The target is an S24/S26 family peptidase from Sphingobacterium sp.

Target sequence: MRKTENLILENADFFQIAQEFLESGQQVKFTLKGFSMLPFLRQGDAIWLEAAKYSELRTGDILLVKWKGLFILHRLVFRNRTQLYLAGDNNLFRIEKVSCDDVMARVTRFESKGKQVSAAGAEQRIRGILWFMMRPARWAKYSIAKILRR

Starting minibinder sequence: QRYIPYDRGLVEEIAEALRRGEEVRVLVRTLRELMEFVDELAARVRPGESLEVPVRLLNASDDPDERREVDFTLYFRRSPDGTVKVILVPN

All structures and binding effects here are computed, not measured, and may be mistaken.

The first round puts asparagine in place of the binder's Arg68 and tryptophan in place of its Leu88. Predicted binding is reduced. Arg68, in a loop, forms a salt bridge with the target's Asp13, which the short, neutral asparagine hardly reaches. On the fourth strand, tryptophan keeps leucine's hydrophobic contacts and adds the target's Phe30. Either swap could be responsible, and the starting design remains the current lead.

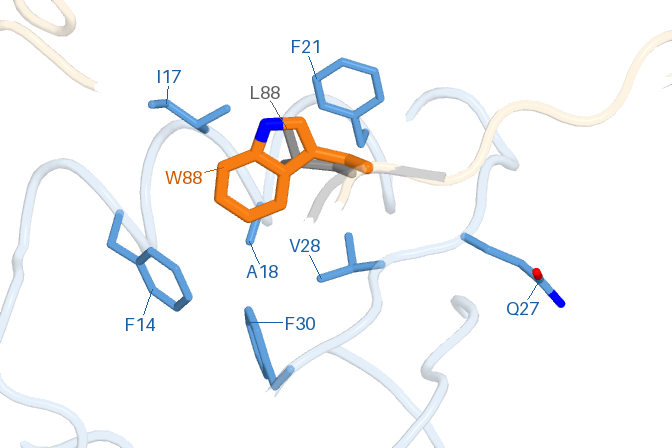
Tryptophan in place of Leu88 among the target's Phe14, Ile17, Phe21 and Phe30, with the old side chain gray, the new one orange and target residues blue. Only one of the repeated predictions is pictured each time, with dashes for its possible hydrogen bonds; the text follows the consensus of the predictions, so the two can differ.

With tryptophan in place of binder Val38 and isoleucine in place of Val70, predicted binding is essentially unchanged. From the second helix, tryptophan extends beyond target Phe21 to Ser24 and Gln26, but binder Met35 loses Phe21. On the third strand, isoleucine keeps target Asp13 and Ile17 while giving up Phe14. Gains and losses may cancel, and neither swap is kept.

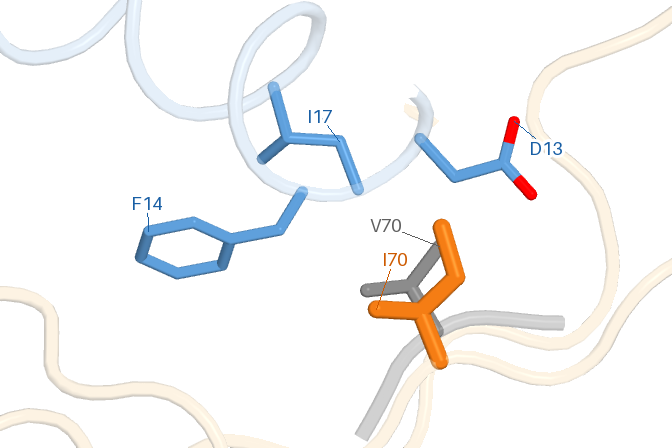
Isoleucine in place of Val70, beside target Asp13, Phe14 and Ile17.

Next come tyrosine in place of the binder's Leu88 and tryptophan in place of Val89, and predicted binding is greatly reduced. Leu88 normally nestles among target Phe14, Ile17, Ala18, Phe21 and Val28, while Val89 rests against Lys29. The variant cannot be placed reliably on the target, so crowding by the two rings is only a guess.

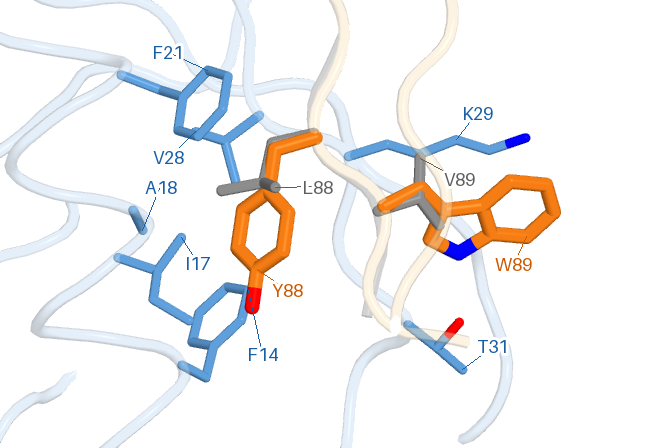
Tyrosine in place of Leu88 and tryptophan in place of Val89, near target Phe14, Phe21 and Lys29.

Tyrosine in place of both Leu74 and Leu88 of the binder also leaves predicted binding sharply reduced. Both leucines meet target Phe21, from the third and fourth strands. Bulky rings bearing hydroxyls may suit this oily surface poorly, but again the modelled complex is too uncertain to show why.

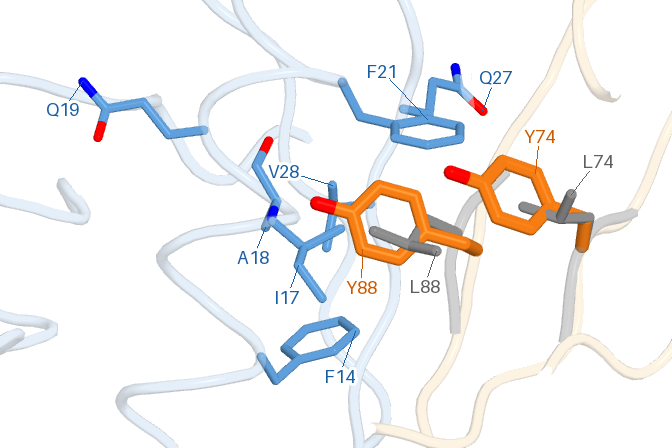
Tyrosines in place of Leu74 and Leu88, laid onto the earlier design's pose, near target Phe14, Ile17 and Phe21.

The following round has arginine in place of binder Leu31 and valine in place of Leu57. Predicted binding is improved. Leu31, on the second helix, lies against the target's Glu20; arginine makes a salt bridge with that acid and also reaches Ile17. The smaller valine on the second strand keeps its own contact with Ile17, and binder Phe72 gains one. Charge pairing is a plausible benefit, though the swaps are not separated. This variant becomes the current lead.

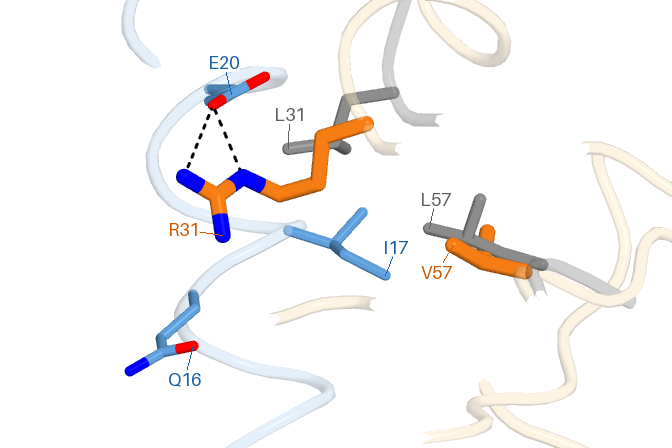
Arginine in place of Leu31 and valine in place of Leu57, with target Gln16, Ile17 and Glu20.

When the binder takes methionine in place of Val70 and tryptophan in place of Leu88, predicted binding is much reduced. Both original residues touch target Phe14 and Ile17, and no dependable bound arrangement emerges for the variant. Tryptophan found a pose in the first round, so enlarging both residues over the same patch may be the difficulty.

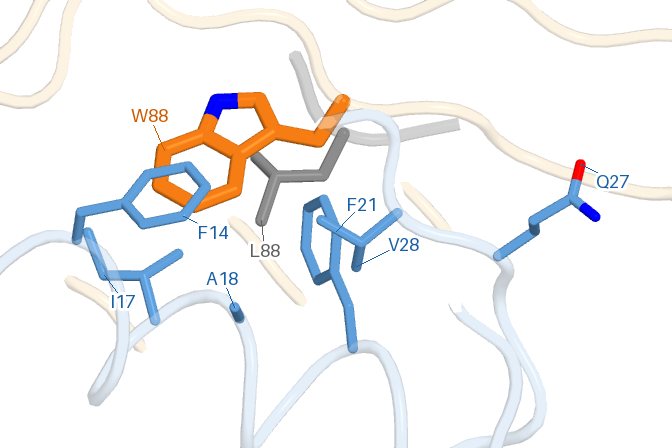
Tryptophan in place of Leu88, near target Phe14, Ile17, Ala18 and Phe21.

Alanine in place of binder Val57, with phenylalanine in place of Leu74, leaves predicted binding about unchanged. Alanine only grazes target Ile17, which also loses binder Ala60 and Leu88. Phenylalanine meets target Phe21 as leucine did, and binder Asn59 gains a hydrogen bond to target Asp13. These shifts may offset one another, and the current lead stays.

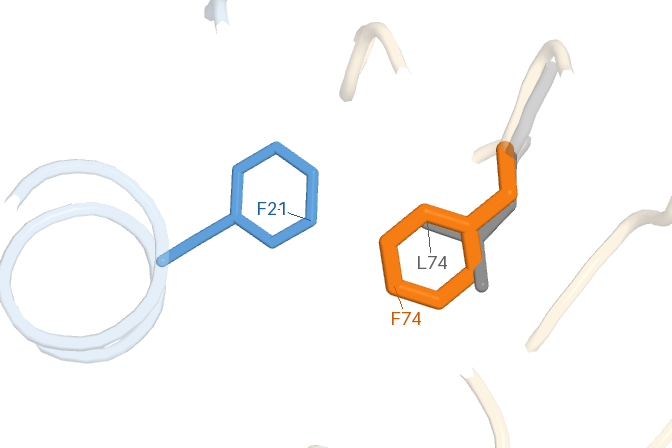
Phenylalanine in place of Leu74, beside target Phe21.

On the binder's fourth strand, arginine in place of Lys85 and leucine in place of Val86 give improved predicted binding. Arginine, like lysine, just brushes target Gln26. Leucine keeps valine's contacts with target Phe21 and Gln26 and its backbone hydrogen bonds to Gln26 and Gln27. Binder Arg31 actually loses target Ile17 and Glu20, so the contacts do not explain the gain. Both swaps join the current lead.

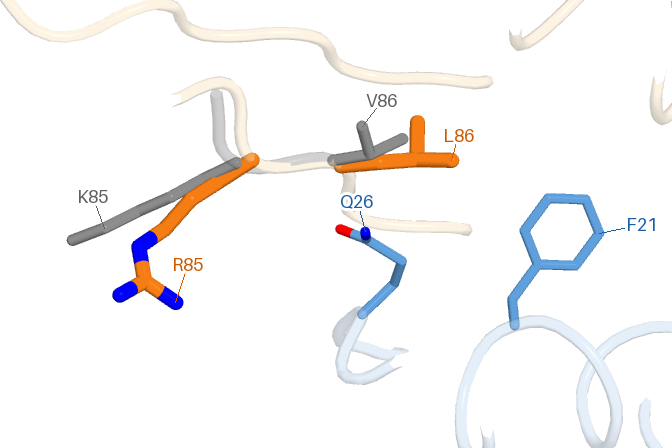
Arginine in place of Lys85 and leucine in place of Val86, by target Phe21 and Gln26.

The same strand then receives glutamine in place of Leu86 and tryptophan in place of Ile87. Predicted binding is heavily reduced. Polar glutamine loses target Phe21 and the backbone bonds, and binder Leu34 also leaves Phe21. Tryptophan reaches beyond target Gln27 to Lys29 and Trp48, and binder Arg31 regains its salt bridge, but these gains apparently cannot replace hydrophobic cover and strand pairing.

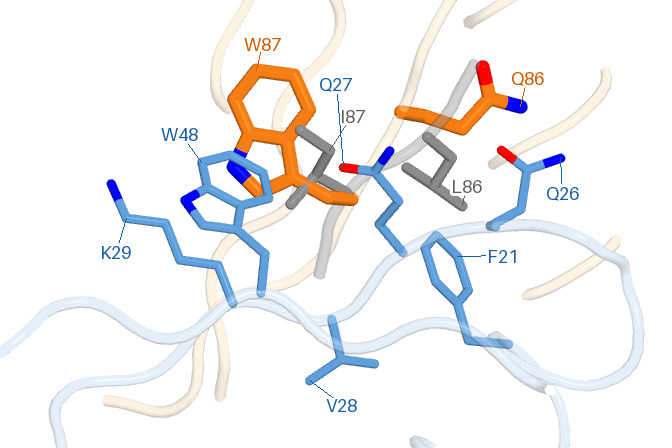
Glutamine in place of Leu86 and tryptophan in place of Ile87, near target Phe21, Gln26, Lys29 and Trp48.

With histidine in place of both binder Met35 and Val70, predicted binding is reduced. His35, on the second helix, keeps target Phe21 and hydrogen-bonds to Glu20. His70 bonds to target Asn11 and keeps Phe14, but gives up Asp13 and Ile17; binder Val57 loses Ile17 too. The new polar bonds seem a poor exchange for that packing.

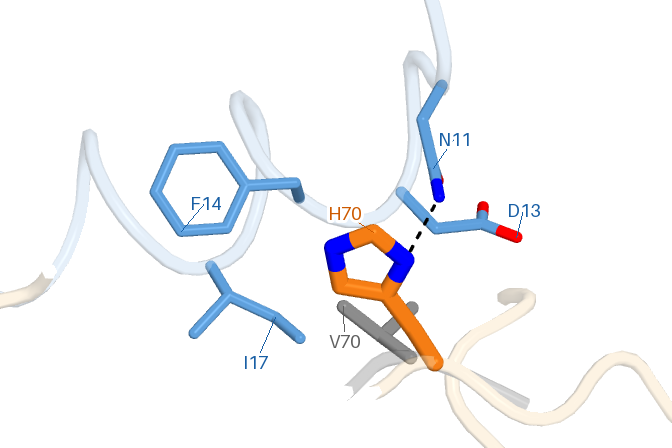
Histidine in place of Val70, with target Asn11, Asp13, Phe14 and Ile17.

Lysine in place of the binder's Arg68 and glutamate in place of Val70 leave predicted binding far below the current lead's, a large reduction. Lysine retains the positive charge but scarcely reaches target Asp13, and the salt bridge disappears. Glutamate lies against target Phe14 and Ile17, where a charged group would probably be costly to strip of water.

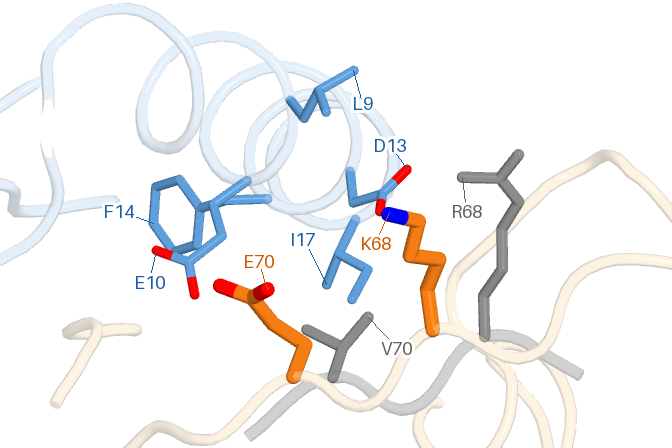
Lysine in place of Arg68 and glutamate in place of Val70, near target Asp13, Phe14 and Ile17.

Another round brings phenylalanine in place of binder Leu88 and tryptophan in place of Val89, and predicted binding is greatly reduced. Phenylalanine touches more of the target than leucine does in the current lead, adding Ile17, Ala18 and Val28, but the backbone bond to Gln27 is lost. Tryptophan meets only target Lys29, as valine did. The added bulk may disturb the pairing of the strands.

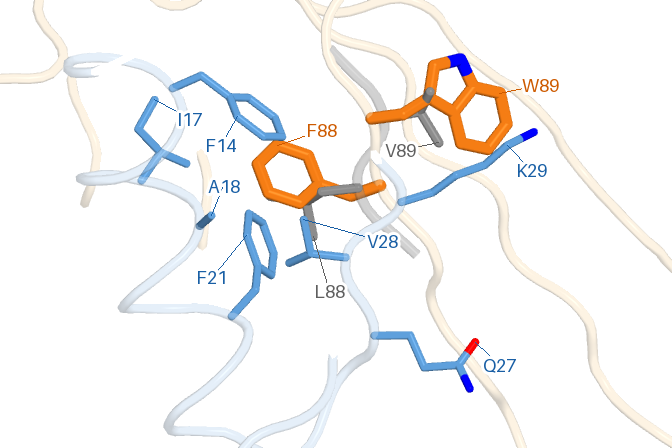
Phenylalanine in place of Leu88 and tryptophan in place of Val89, near target Phe14, Phe21, Gln27 and Lys29.

The binder next carries arginine in place of Leu34 and glutamate in place of Arg68. Predicted binding is severely reduced. Arg34, on the second helix, trades target Phe21 for Ile17 and a salt bridge with Glu20, and binder Met35 also leaves Phe21. Glu68 sets a negative charge beside target Asp13, turning attraction into likely repulsion. Both swaps could contribute.

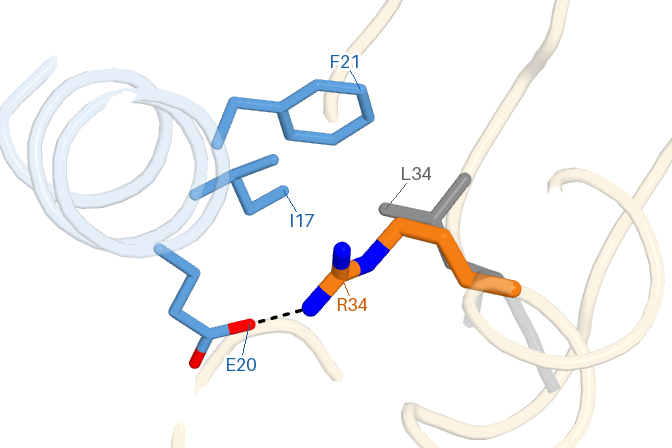
Arginine in place of Leu34, with target Ile17, Glu20 and Phe21.

With threonine in place of binder Val38 and valine in place of Phe72, predicted binding is improved. Threonine, similar in shape to valine, stays against target Phe21. Val72, on the third strand, keeps target Phe14 but lets go of Ile17. Binder Arg31 recovers Ile17 and its salt bridge to target Glu20, while Leu86 loses its bond to target Gln26. Removing the ring may let the surfaces settle together, though neither swap is tested alone. Both pass into the current lead.

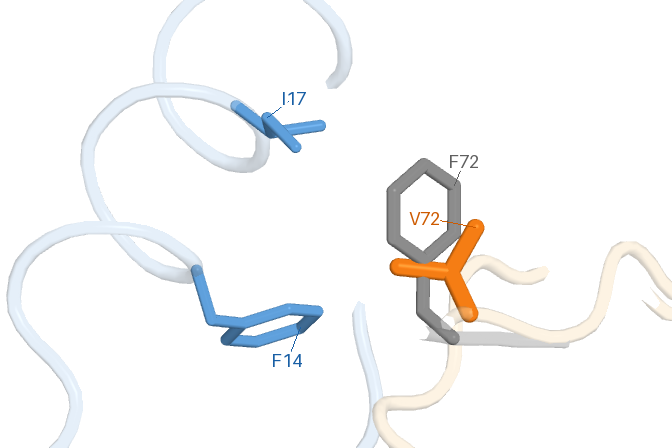
Valine in place of Phe72, beside target Phe14 and Ile17.

Leucine in place of binder Val70, together with arginine in place of Pro90, results in reduced predicted binding. Arg90, on the fourth strand, keeps target Phe14 and Phe30 and adds a backbone bond to Lys29. Leucine, however, retains only Phe14, losing Asp13 and Ile17, and binder Val57 and Ala60 also slip off Ile17. Uncovering that hydrophobic residue may outweigh the new bond.

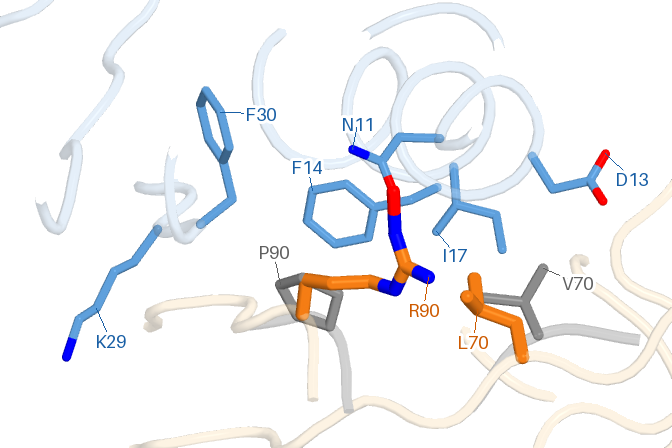
Leucine in place of Val70 and arginine in place of Pro90, near target Phe14, Ile17, Lys29 and Phe30.

Phenylalanine in place of the binder's Val70 and histidine in place of Leu88 leave predicted binding drastically reduced. Rings replace two aliphatic side chains that share target Phe14 and Ile17. Poor fit is plausible, but without a trustworthy pose the new contacts are unknown.

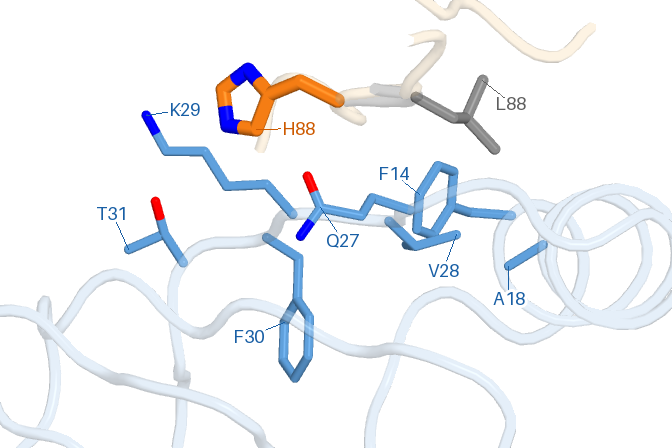
Histidine in place of Leu88, laid onto the earlier design's pose, near target Phe14, Ala18 and Val28.

Given tyrosine in place of Leu86 and valine in place of Pro90, the binder shows greatly reduced predicted binding. Tyrosine keeps target Phe21 and Gln26, gaining a bond to Gln26 but losing the backbone pairing with Gln27. Valine loses target Phe30, and binder Val72 and Leu88 both leave Phe14. The spread of these losses suggests that the sheet sits less snugly.

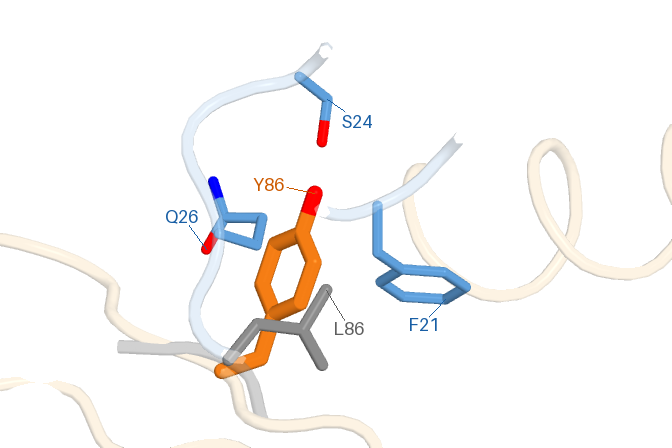
Tyrosine in place of Leu86, with target Phe21, Ser24 and Gln26.

With glutamate in place of binder Ala60 and phenylalanine in place of Arg85, predicted binding is reduced. Ala60, in a loop, fits against target Asp13 and Ile17, while Arg85 now hydrogen-bonds to Gln27 despite the like charge of target Arg109 nearby. Neither replacement keeps a consistent contact. Glutamate may be repelled by Asp13, and phenylalanine's side chain cannot make the hydrogen bond.

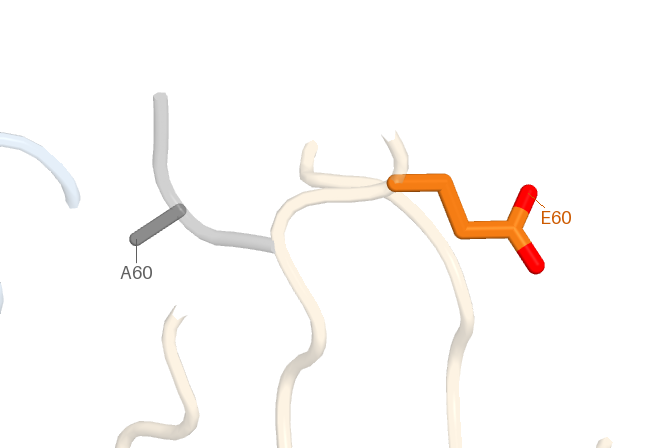
Glutamate in place of Ala60, with the old binder laid onto the new pose and no target residue near enough to draw.

The best design overall is the current lead, carrying Arg31, Thr38, Val57, Val72, Arg85 and Leu86. Its predicted binding is greatly improved over the start, and its interface is modelled with confidence.

Final sequence: QRYIPYDRGLVEEIAEALRRGEEVRVLVRTRRELMEFTDELAARVRPGESLEVPVRVLNASDDPDERREVDVTLYFRRSPDGTVRLILVPN

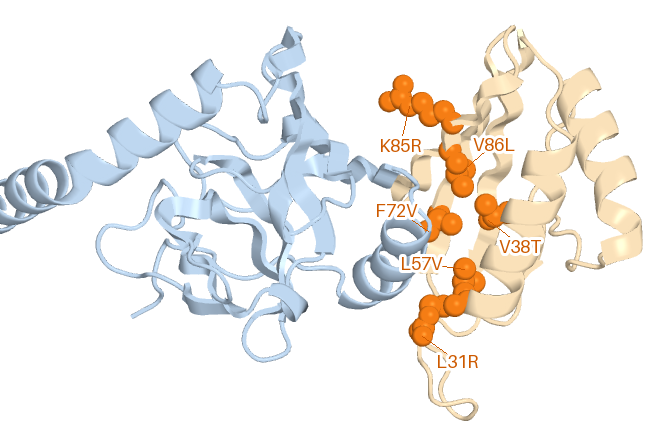
The whole final complex, with the target pale blue, the binder pale orange and side chains that differ from the start as orange spheres.

The predictions favor a binder that covers the target's Phe14, Ile17 and Phe21 with modestly sized, mostly hydrophobic side chains. Binder Leu88 is central, with Val57, Ala60, Val70, Val72 and Pro90 over Phe14 or Ile17, and Leu34, Met35, Thr38, Leu74 and Leu86 around Phe21. They also favor backbone pairing of binder positions 86 and 88 with target Gln27 and Lys29. At the edges, arginine at binder position 68 suits target Asp13, and arginine at 31 suits Glu20, although that second bridge comes and goes without tracking the outcome.

The predictions disfavor rings at binder position 88, polar or charged residues at 70, acids near target Asp13, and swaps that uncover target Phe21 or disturb the paired strand. Larger residues at binder positions 38 and 74 appear tolerated but bring no evident gain. Since every round changes two residues, these preferences are inferences from pairs, and together they favor a close fit over simply touching more of the target.